# Mutating a helical minibinder against ribonuclease VapC

The surface of VapC covered by this binder was mostly helical: a patch of aliphatic and aromatic side chains, bordered by charged and polar ones. The target, a ribonuclease from Pseudomonadota, was paired with a 64-residue minibinder that laid two helices across this patch. All structures and effects on binding described here were computed, not measured.

Target sequence: MVSVPAWLPDSNVWSEAMRPVPDAGVIGSLQRNEATLALAATVWHELRYGWLRMPAGRRRDLIGSYLHDVLALLPLVPYDGAAARIHAEIRAERERSGHPLPFADGQIAAIAIAQGLTLVTRNTRDFGGISGLRLEDWHRAAPG

Starting binder: NYTKKELQRILRKKAFGIFYEISQTDKNDKEMLEYLEDEFEKVTELLRKISKLSDDDDSIFFLN

Modelled complex:
């Protein structure tokens, strides 16, 4: 059976799984929804970059296996021409309203809209008011 | 009986589960961590071997 992607976690959500004491809501939700996760190309870049900078050791090896043998099997969704067009619209509107998004946040929001995916992020308030963007927050614990 | 894609999905789900268990394990419980990490490596080794199989292969796989 071929699963259809539904969820697009941001860089912080994916990085949560790699923290010493990760949020149980995030980890549990990643596990429960694994069949319908998608991985943004911009997030893959950030995760692989972070891994390449880790000191050698068993932890780095474990994360490497996770990224390259497990996450690499997920649908990789691009920042393509459709995402770029949507991103430009988001940027122009946010600049006009005086509430600009960081560039990386705009990229992943645009990818989510272009692909019809729900963006999973802790910072749902930062993304408020973006037309066509669905949001979820999988964290259980209050910001720390 | 599984296709390549189906087996990859099953093993990916198992890998996510083991990784979740590792994340919930007390860092001072070295015996449990070693056990879980070894189980994780077994699954990722299988995933690496399966990834090398041709996409044109019509073989049906059995889990051991």
């Amino acid at each position: 059976m071929v699963s259809v992607p539904a969820w697009l976690p941001d860089s912080n959500v994916w990085s949560e799984a790699m923290r010493p004491v990760p949020d149980a809501g995030v980890i549990g939700s990643l596990q429960r929804n694994e069949a319908t996760l998608a991985l943004a190309a911009t997030v893959w870049h950030e995760l692989r970059y972070g891994w390449l900078r880790m000191p050698a050791g068993r932890r780095r090896d474990l994360i490497g296996s996770y990224l390259h043998d497990v996450l690499a099997l997920l649908p990789l969704v691009p920042y393509d021409g459709a995402a770029a067009r949507i991103h430009a619209e988001i940027r122009a509107e946010r600049e006009r309203s005086g509430h600009p998004l960081p560039f990386a946040d705009g990229q992943i929001a645009a990818i989510a809209i272009a692909q019809g995916l729900t963006l999973v992020t802790r910072n749902t308030r930062d993304f408020g008011g973006i037309s066509g963007l669905r949001l979820e927050d999988w964290h259980r614990a209050a910001p720390g | 009986n599984y296709t390549k894609k189906e087996l990859q999905r099953i093993l990916r789900k198992k890998a996510f589960g083991i990784f979740y268990e590792i994340s919930q394990t007390d860092k001072n419980d070295k015996e449990m961590l070693e056990y879980l990490e070894d189980e994780f490596e077994k699954v990722t080794e299988l995933l690496r071997k399966i990834s090398k199989l041709s996409d044109d292969d019509d073989s049906i796989f059995f889990l051991n």

In the starting model, the binder's first helix placed Phe16, Phe19 and Tyr20 against the target. Its second helix contributed Phe40 and salt bridges to target Arg58 and Asp69. Each round mutated the working design, meaning the best one so far, and was judged against it.

## Round 1: Arg9 to His, Arg12 to Ile

Changing Arg9 to His and Arg12 to Ile in the first helix made the modelled interaction much stronger. Arg9 had only grazed target Glu34, whereas His9 hydrogen-bonded to it. Ile12 gave up arginine's salt bridge to that glutamate but packed against it and target Val70 and Leu73. A compact hydrophobic residue plausibly suited this nonpolar edge, though the round could not apportion credit. Both mutations entered the working design.

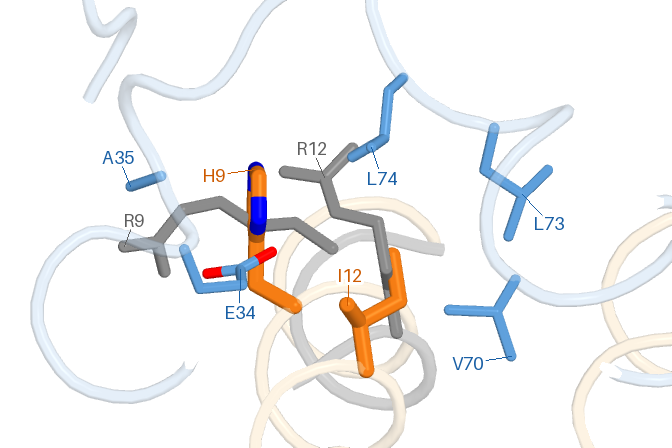
Arg12 to Ile and Arg9 to His near target Glu34, Val70 and Leu73, with old side chains gray, new ones orange and target residues blue. Only one of the repeated predictions is pictured each time, with dashes for its possible hydrogen bonds; only those that persist from model to model count as bonds in the text.

## Round 2: Ile12 to Met, Phe16 to Glu

Ile12 to Met with Phe16 to Glu was predicted to be harmful, and the pair was dropped. Met12 still lay against target Val70 and Leu73. Phe16, however, had nestled among target Leu30, Leu37 and Tyr66, and Glu16 lost that packing while bringing a negative charge close to target Glu34. Lost hydrophobic contact and repulsion were the likely costs.

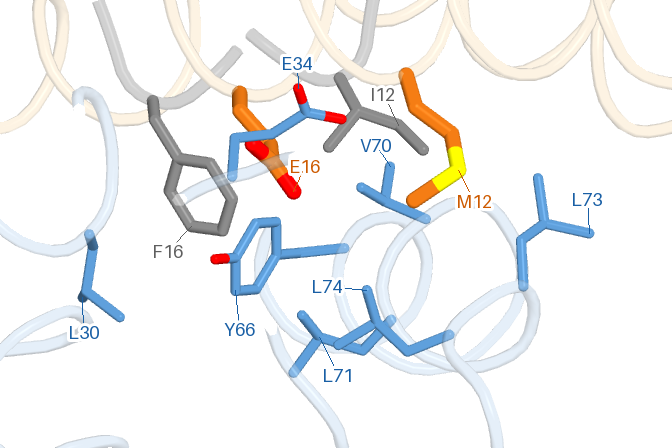
Phe16 to Glu and Ile12 to Met, with target Leu30, Glu34, Tyr66, Val70 and Leu73.

## Round 3: His9 to Ser, Phe19 to Leu

The modelled interaction hardly changed with His9 to Ser and Phe19 to Leu, so the working design stood. Ser9 preserved the hydrogen bond to target Glu34. Leu19 kept target Tyr66 but no longer reached Ala17, Met18 or Ile27, suggesting that a smaller hydrophobic residue could suffice there.

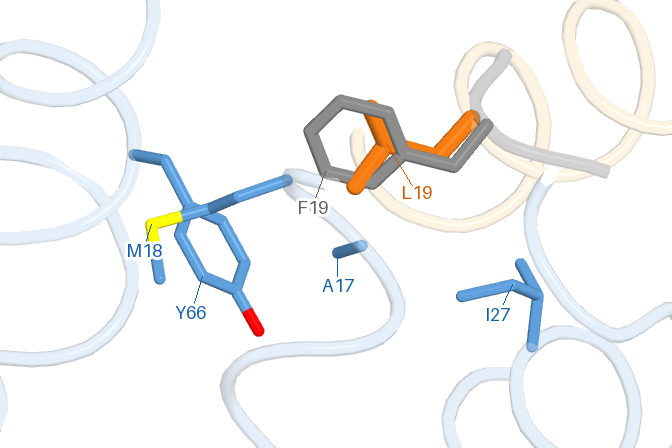
Phe19 to Leu beside target Ala17, Met18, Ile27 and Tyr66.

## Round 4: His9 to Tyr, Phe40 to Leu

With His9 to Tyr and Phe40 to Leu, the modelled interaction became much weaker, and neither was kept. Tyr9 touched target Val2, Glu34 and Ala35 but lacked histidine's hydrogen bond. On the second helix, Phe40 had covered target Ser65, Tyr66 and Val70, while the shorter leucine found no lasting contact. Either loss could have been responsible.

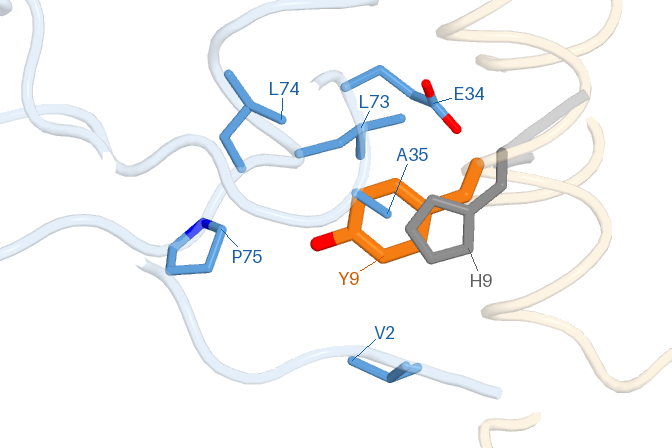
His9 to Tyr near target Val2, Glu34 and Ala35.

## Round 5: Phe19 to Tyr, Thr44 to Leu

Phe19 to Tyr and Thr44 to Leu were together predicted to be very harmful and were discarded. Tyr19 retained target Ala17, Met18 and Ile27 but lost Tyr66. In the second helix, Leu44 kept threonine's contact with target Ser65 but not Asp69. The pair may have put a hydroxyl into nonpolar surroundings while removing one from polar surroundings.

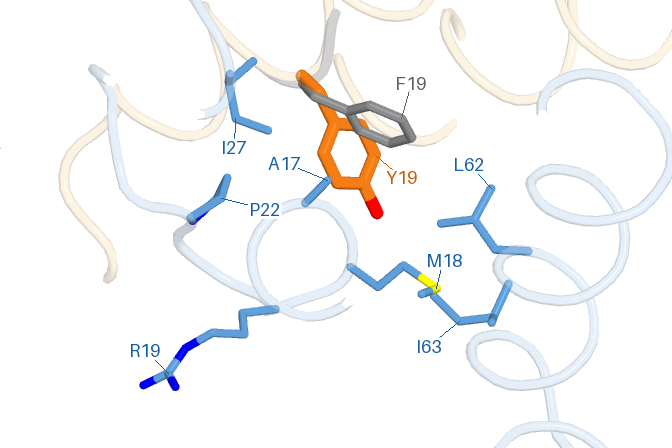
Phe19 to Tyr among target Ala17, Met18, Ile27 and Leu62.

## Round 6: Phe19 to Asn, Thr44 to Asn

A much weaker modelled interaction followed Phe19 to Asn and Thr44 to Asn, which were set aside. Asn19 hydrogen-bonded to the backbone of target Ala17, and Asn44 to target Ser65, but the packing of the Phe19 ring vanished. Polar groups must shed water to pair up, so the new bonds probably could not repay the lost hydrophobic burial.

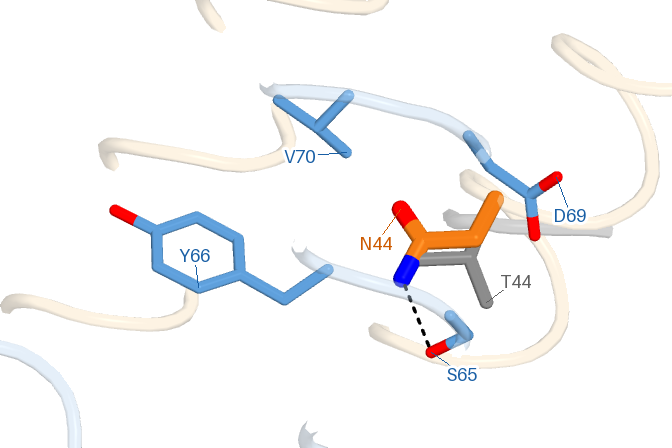
Thr44 to Asn with target Ser65, Tyr66, Asp69 and Val70.

## Round 7: Phe19 to Ile, Ser23 to Leu

Mutating Phe19 to Ile and Ser23 to Leu, both in the first helix, was predicted to be very harmful. Ile19 still met target Ala17, Ile27 and Tyr66, Leu23 reached target Ile27 as well as Pro22, and binder Phe40 slipped off target Val70. These modest shifts did not explain so large an effect, although β-branching at 19 or bulk at 23 might have fitted poorly. Neither was retained.

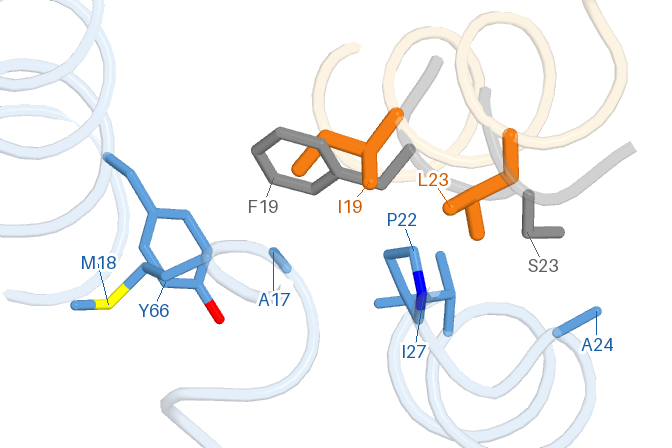
Phe19 to Ile and Ser23 to Leu against target Ala17, Pro22, Ile27 and Tyr66.

## Round 8: His9 to Ser, Ser23 to Ala

His9 to Ser combined with Ser23 to Ala greatly weakened the modelled interaction and was rejected. Ala23 rested on target Pro22 as serine had. Unlike in round 3, Ser9 made no hydrogen bond to target Glu34, and binder Lys13 lost all its hydrogen bonding to target Gln31. That stretch of helix may have loosened, but neither mutation alone could be blamed.

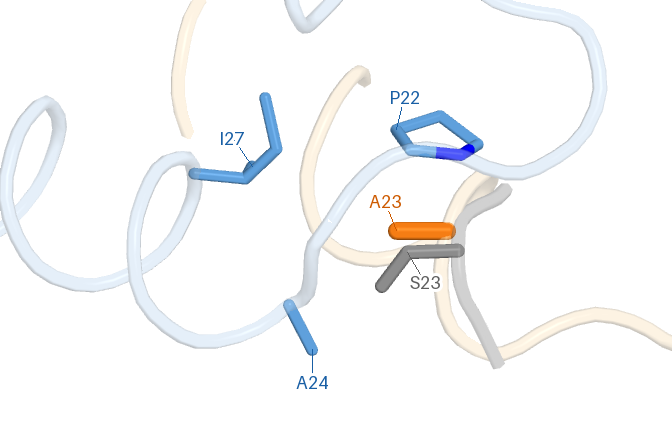
Ser23 to Ala beside target Pro22, Ala24 and Ile27.

## Round 9: Glu41 to Leu, Ser54 to Pro

Changing Glu41 to Leu in the second helix and Ser54 to Pro in a loop was predicted to be helpful. Leu41 surrendered a salt bridge to target Arg58 but stayed against target Leu62, arguably a better partner for a nonpolar side chain. Position 54 made no stable target contact before or after, though proline can stiffen a loop. Their contributions were not separated, and both joined the working design.

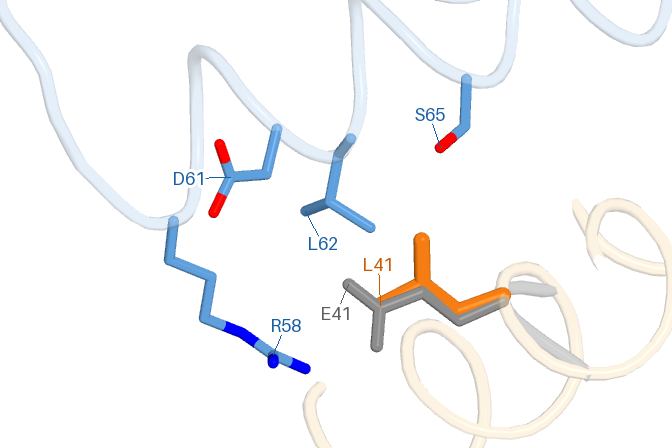
Glu41 to Leu near target Arg58, Asp61, Leu62 and Ser65.

## Round 10: Lys13 to Phe, Glu37 to Gln

Lys13 to Phe and Glu37 to Gln, one on each helix, were predicted to be harmless but offered no gain to carry forward. Phe13 kept a hydrogen bond from its backbone to target Gln31 and packed against that residue. Gln37 replaced a salt bridge to target Arg58 with a hydrogen bond, apparently an adequate substitute.

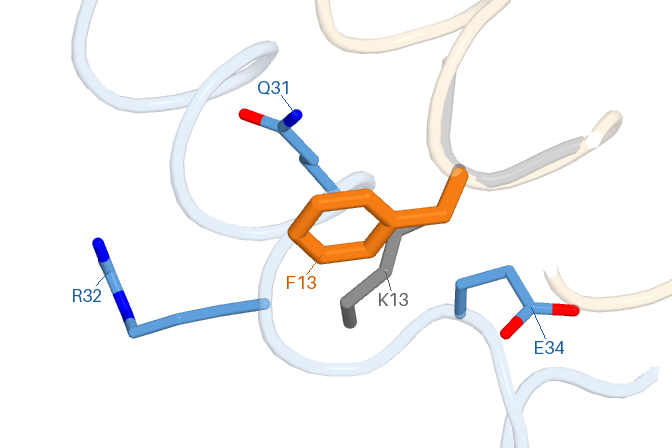
Lys13 to Phe with target Gln31, Arg32 and Glu34.

## Round 11: Lys13 to Phe, Ser23 to Ala

Pairing Lys13 to Phe with Ser23 to Ala left the modelled interaction about level, and neither was adopted. Phe13 again leaned on target Gln31, while Ala23 matched serine's contacts with target Pro22 and Ala24. The serine hydroxyl therefore seemed dispensable, at least in this working design.

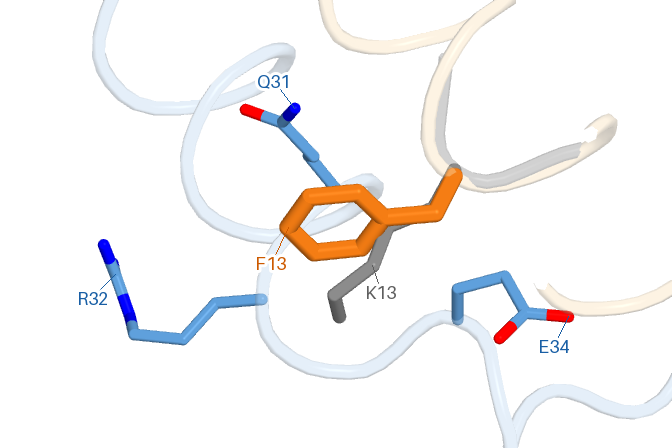
Lys13 to Phe beside target Gln31, Arg32 and Glu34.

## Round 12: Lys13 to Phe, Met32 to Arg

The prediction for Lys13 to Phe with Met32 to Arg was neutral, leaving the working design unchanged. Phe13 touched target Glu34 as well as Gln31, to no evident benefit. Position 32, in the second helix, did not steadily engage the target as either residue, which probably explained its tolerance of a charge.

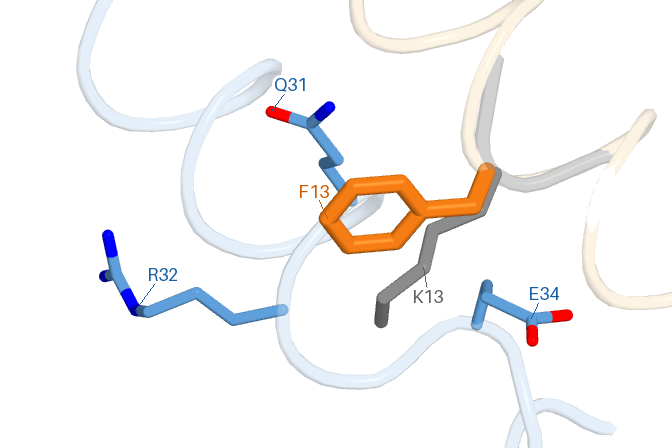
Target Gln31, Arg32 and Glu34 around the Lys13 to Phe mutation.

## Round 13: Lys13 to Phe, Phe19 to Leu

Lys13 to Phe plus Phe19 to Leu made the modelled interaction neither clearly stronger nor weaker, and was not kept. Phe13 lay on target Gln31, and Leu19 held target Tyr66 while releasing Ala17 and Ile27. As in round 3, leucine appeared to supply enough hydrophobic surface.

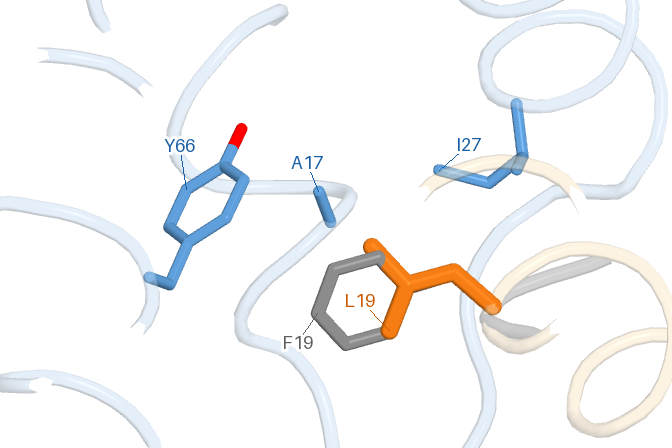
Phe19 to Leu near target Ala17, Ile27 and Tyr66.

## Round 14: Glu37 to Tyr, Leu47 to Tyr

In the second helix, Glu37 to Tyr and Leu47 to Tyr made the modelled interaction far weaker and were discarded. Tyr37 stayed on target Leu62 but lost the salt bridge to Arg58. Tyr47 pressed on target Asp69, which leucine had only brushed, and distant binder Lys13 lost its hydrogen bonds to target Gln31. The added bulk may have shifted how the binder sat.

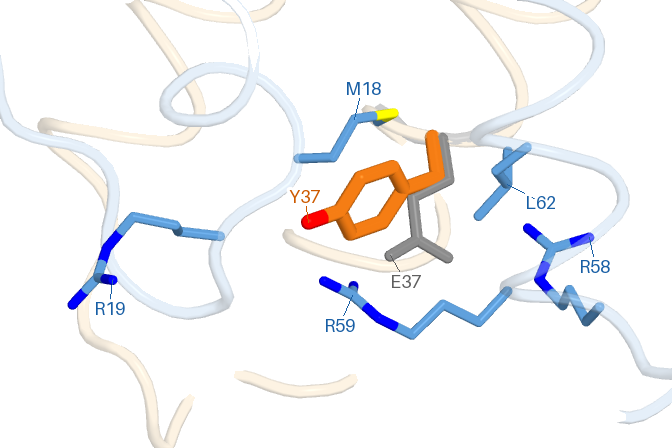
Glu37 to Tyr with target Met18, Arg58 and Leu62.

## Round 15: Ser23 to Ala, Gln24 to Glu

Ser23 to Ala and Gln24 to Glu, late in the first helix, were predicted to be harmless, without an advantage that would retain them. Ala23 maintained contact with target Pro22 and Ala24. Gln24 had scarcely met the target, whereas Glu24 formed a salt bridge with target Arg140. Water competes for peripheral charges, which may be why this added little.

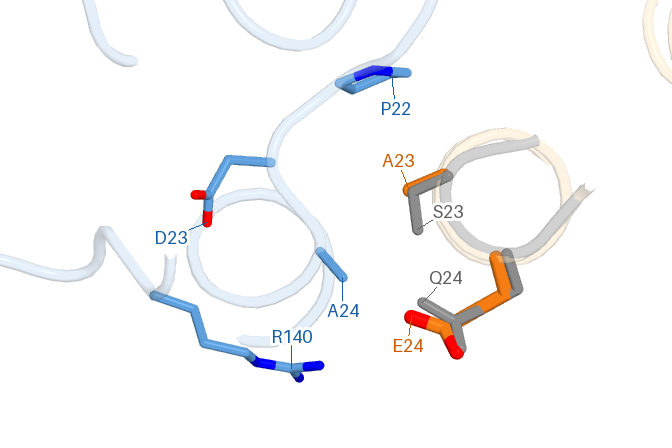
Ser23 to Ala and Gln24 to Glu near target Pro22, Ala24 and Arg140.

## Round 16: Glu37 to Gln, Asp38 to Asn

Little changed in the modelled interaction after Glu37 to Gln and Asp38 to Asn, so the acids stayed. Both had formed salt bridges from the second helix to target Arg58, and both amides hydrogen-bonded to it instead. That arginine seemed to accept neutral polar partners as well as charged ones.

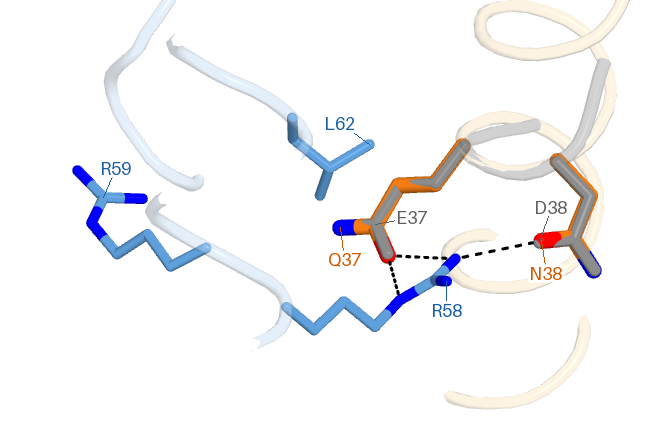
Glu37 to Gln and Asp38 to Asn facing target Arg58, Arg59 and Leu62.

## Round 17: His9 to Arg, Phe19 to Leu

Reverting His9 to Arg alongside Phe19 to Leu was predicted to be roughly neutral, and neither was taken up. Arg9 lacked the hydrogen bond to target Glu34, and Leu19 again touched only target Tyr66. Tolerance of the original arginine hinted that Ile12 mattered more in round 1, though other mutations clouded the comparison.

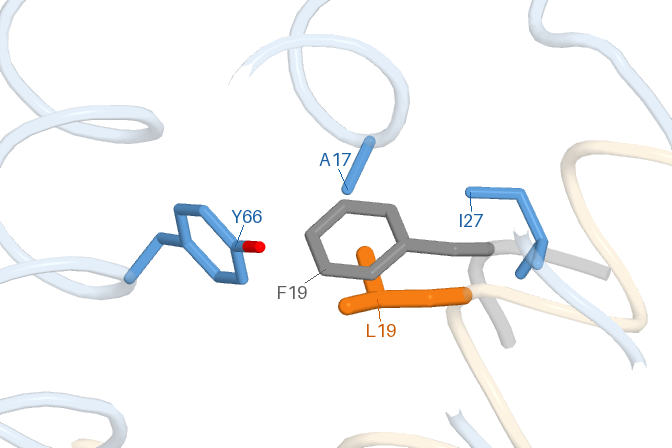
Phe19 to Leu with target Ala17, Ile27 and Tyr66.

## Round 18: Glu37 to Trp, Arg48 to Tyr

The modelled interaction held about steady with Glu37 to Trp and Arg48 to Tyr, and the working design remained. These second-helix mutations removed salt bridges to target Arg58 and Asp69, while Trp37 packed against target Met18 and Leu62. Either new packing compensated or those bridges contributed little. Bulk or lost charge at 37 thus seemed insufficient to explain round 14, pointing tentatively to Tyr47.

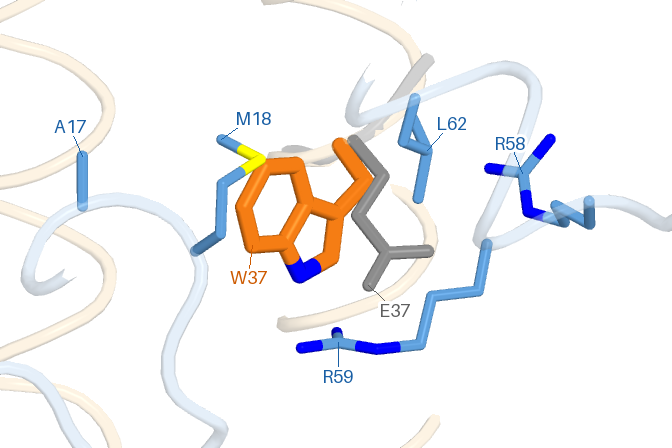
Glu37 to Trp among target Ala17, Met18, Arg58 and Leu62.

## The resulting design

The best design overall emerged from round 9, carrying Arg9 to His, Arg12 to Ile, Glu41 to Leu and Ser54 to Pro. Its modelled interaction was much stronger than the starting binder's, and its interface was predicted with confidence.

Final binder: NYTKKELQHILIKKAFGIFYEISQTDKNDKEMLEYLEDEFLKVTELLRKISKLPDDDDSIFFLN

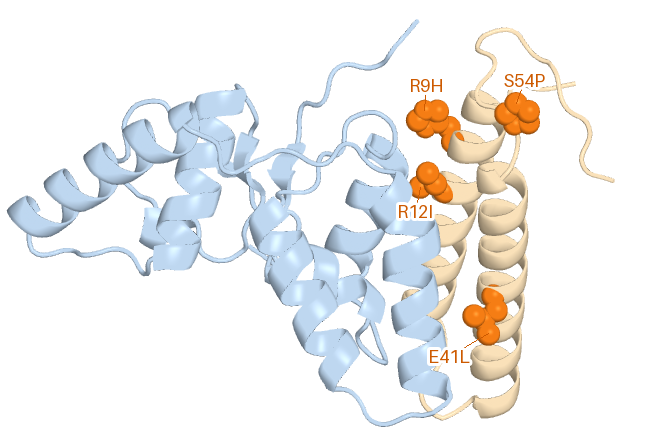
The final complex, with the target pale blue, the binder pale orange and side chains that differ from the start as orange spheres.

## What VapC wants from a binder

The predictions favored a hydrophobic face spanning both helices. On the first, Ile12 met target Val70 and Leu73, Phe16 met Leu30 and Leu37, and Phe19 met Ala17, Ile27 and Tyr66, beside the unmutated binder Tyr20. On the second, Phe40 covered target Tyr66 and Val70, and Leu41 met Leu62. Leucine could stand in at position 19, and serine or alanine suited 23.

The polar rim was more permissive. Binder His9 paired with target Glu34, binder Lys13 with target Gln31, binder Glu37 and Asp38 with target Arg58, and binder Thr44 and Arg48 with target Asp69. Several of these accepted replacements, and extra hydrogen bonds or salt bridges did not guarantee stronger predicted binding.

Because mutations came in pairs, the things to avoid remained suspects rather than proven causes. The predictions disfavored designs with an acid at 16, tyrosine, asparagine or isoleucine at 19, leucine at 23 or 40, leucine or asparagine at 44, or tyrosine at 9 or 47. They favored keeping the central aromatic rings and flanking them with compact nonpolar side chains wherever the target offered leucine or valine.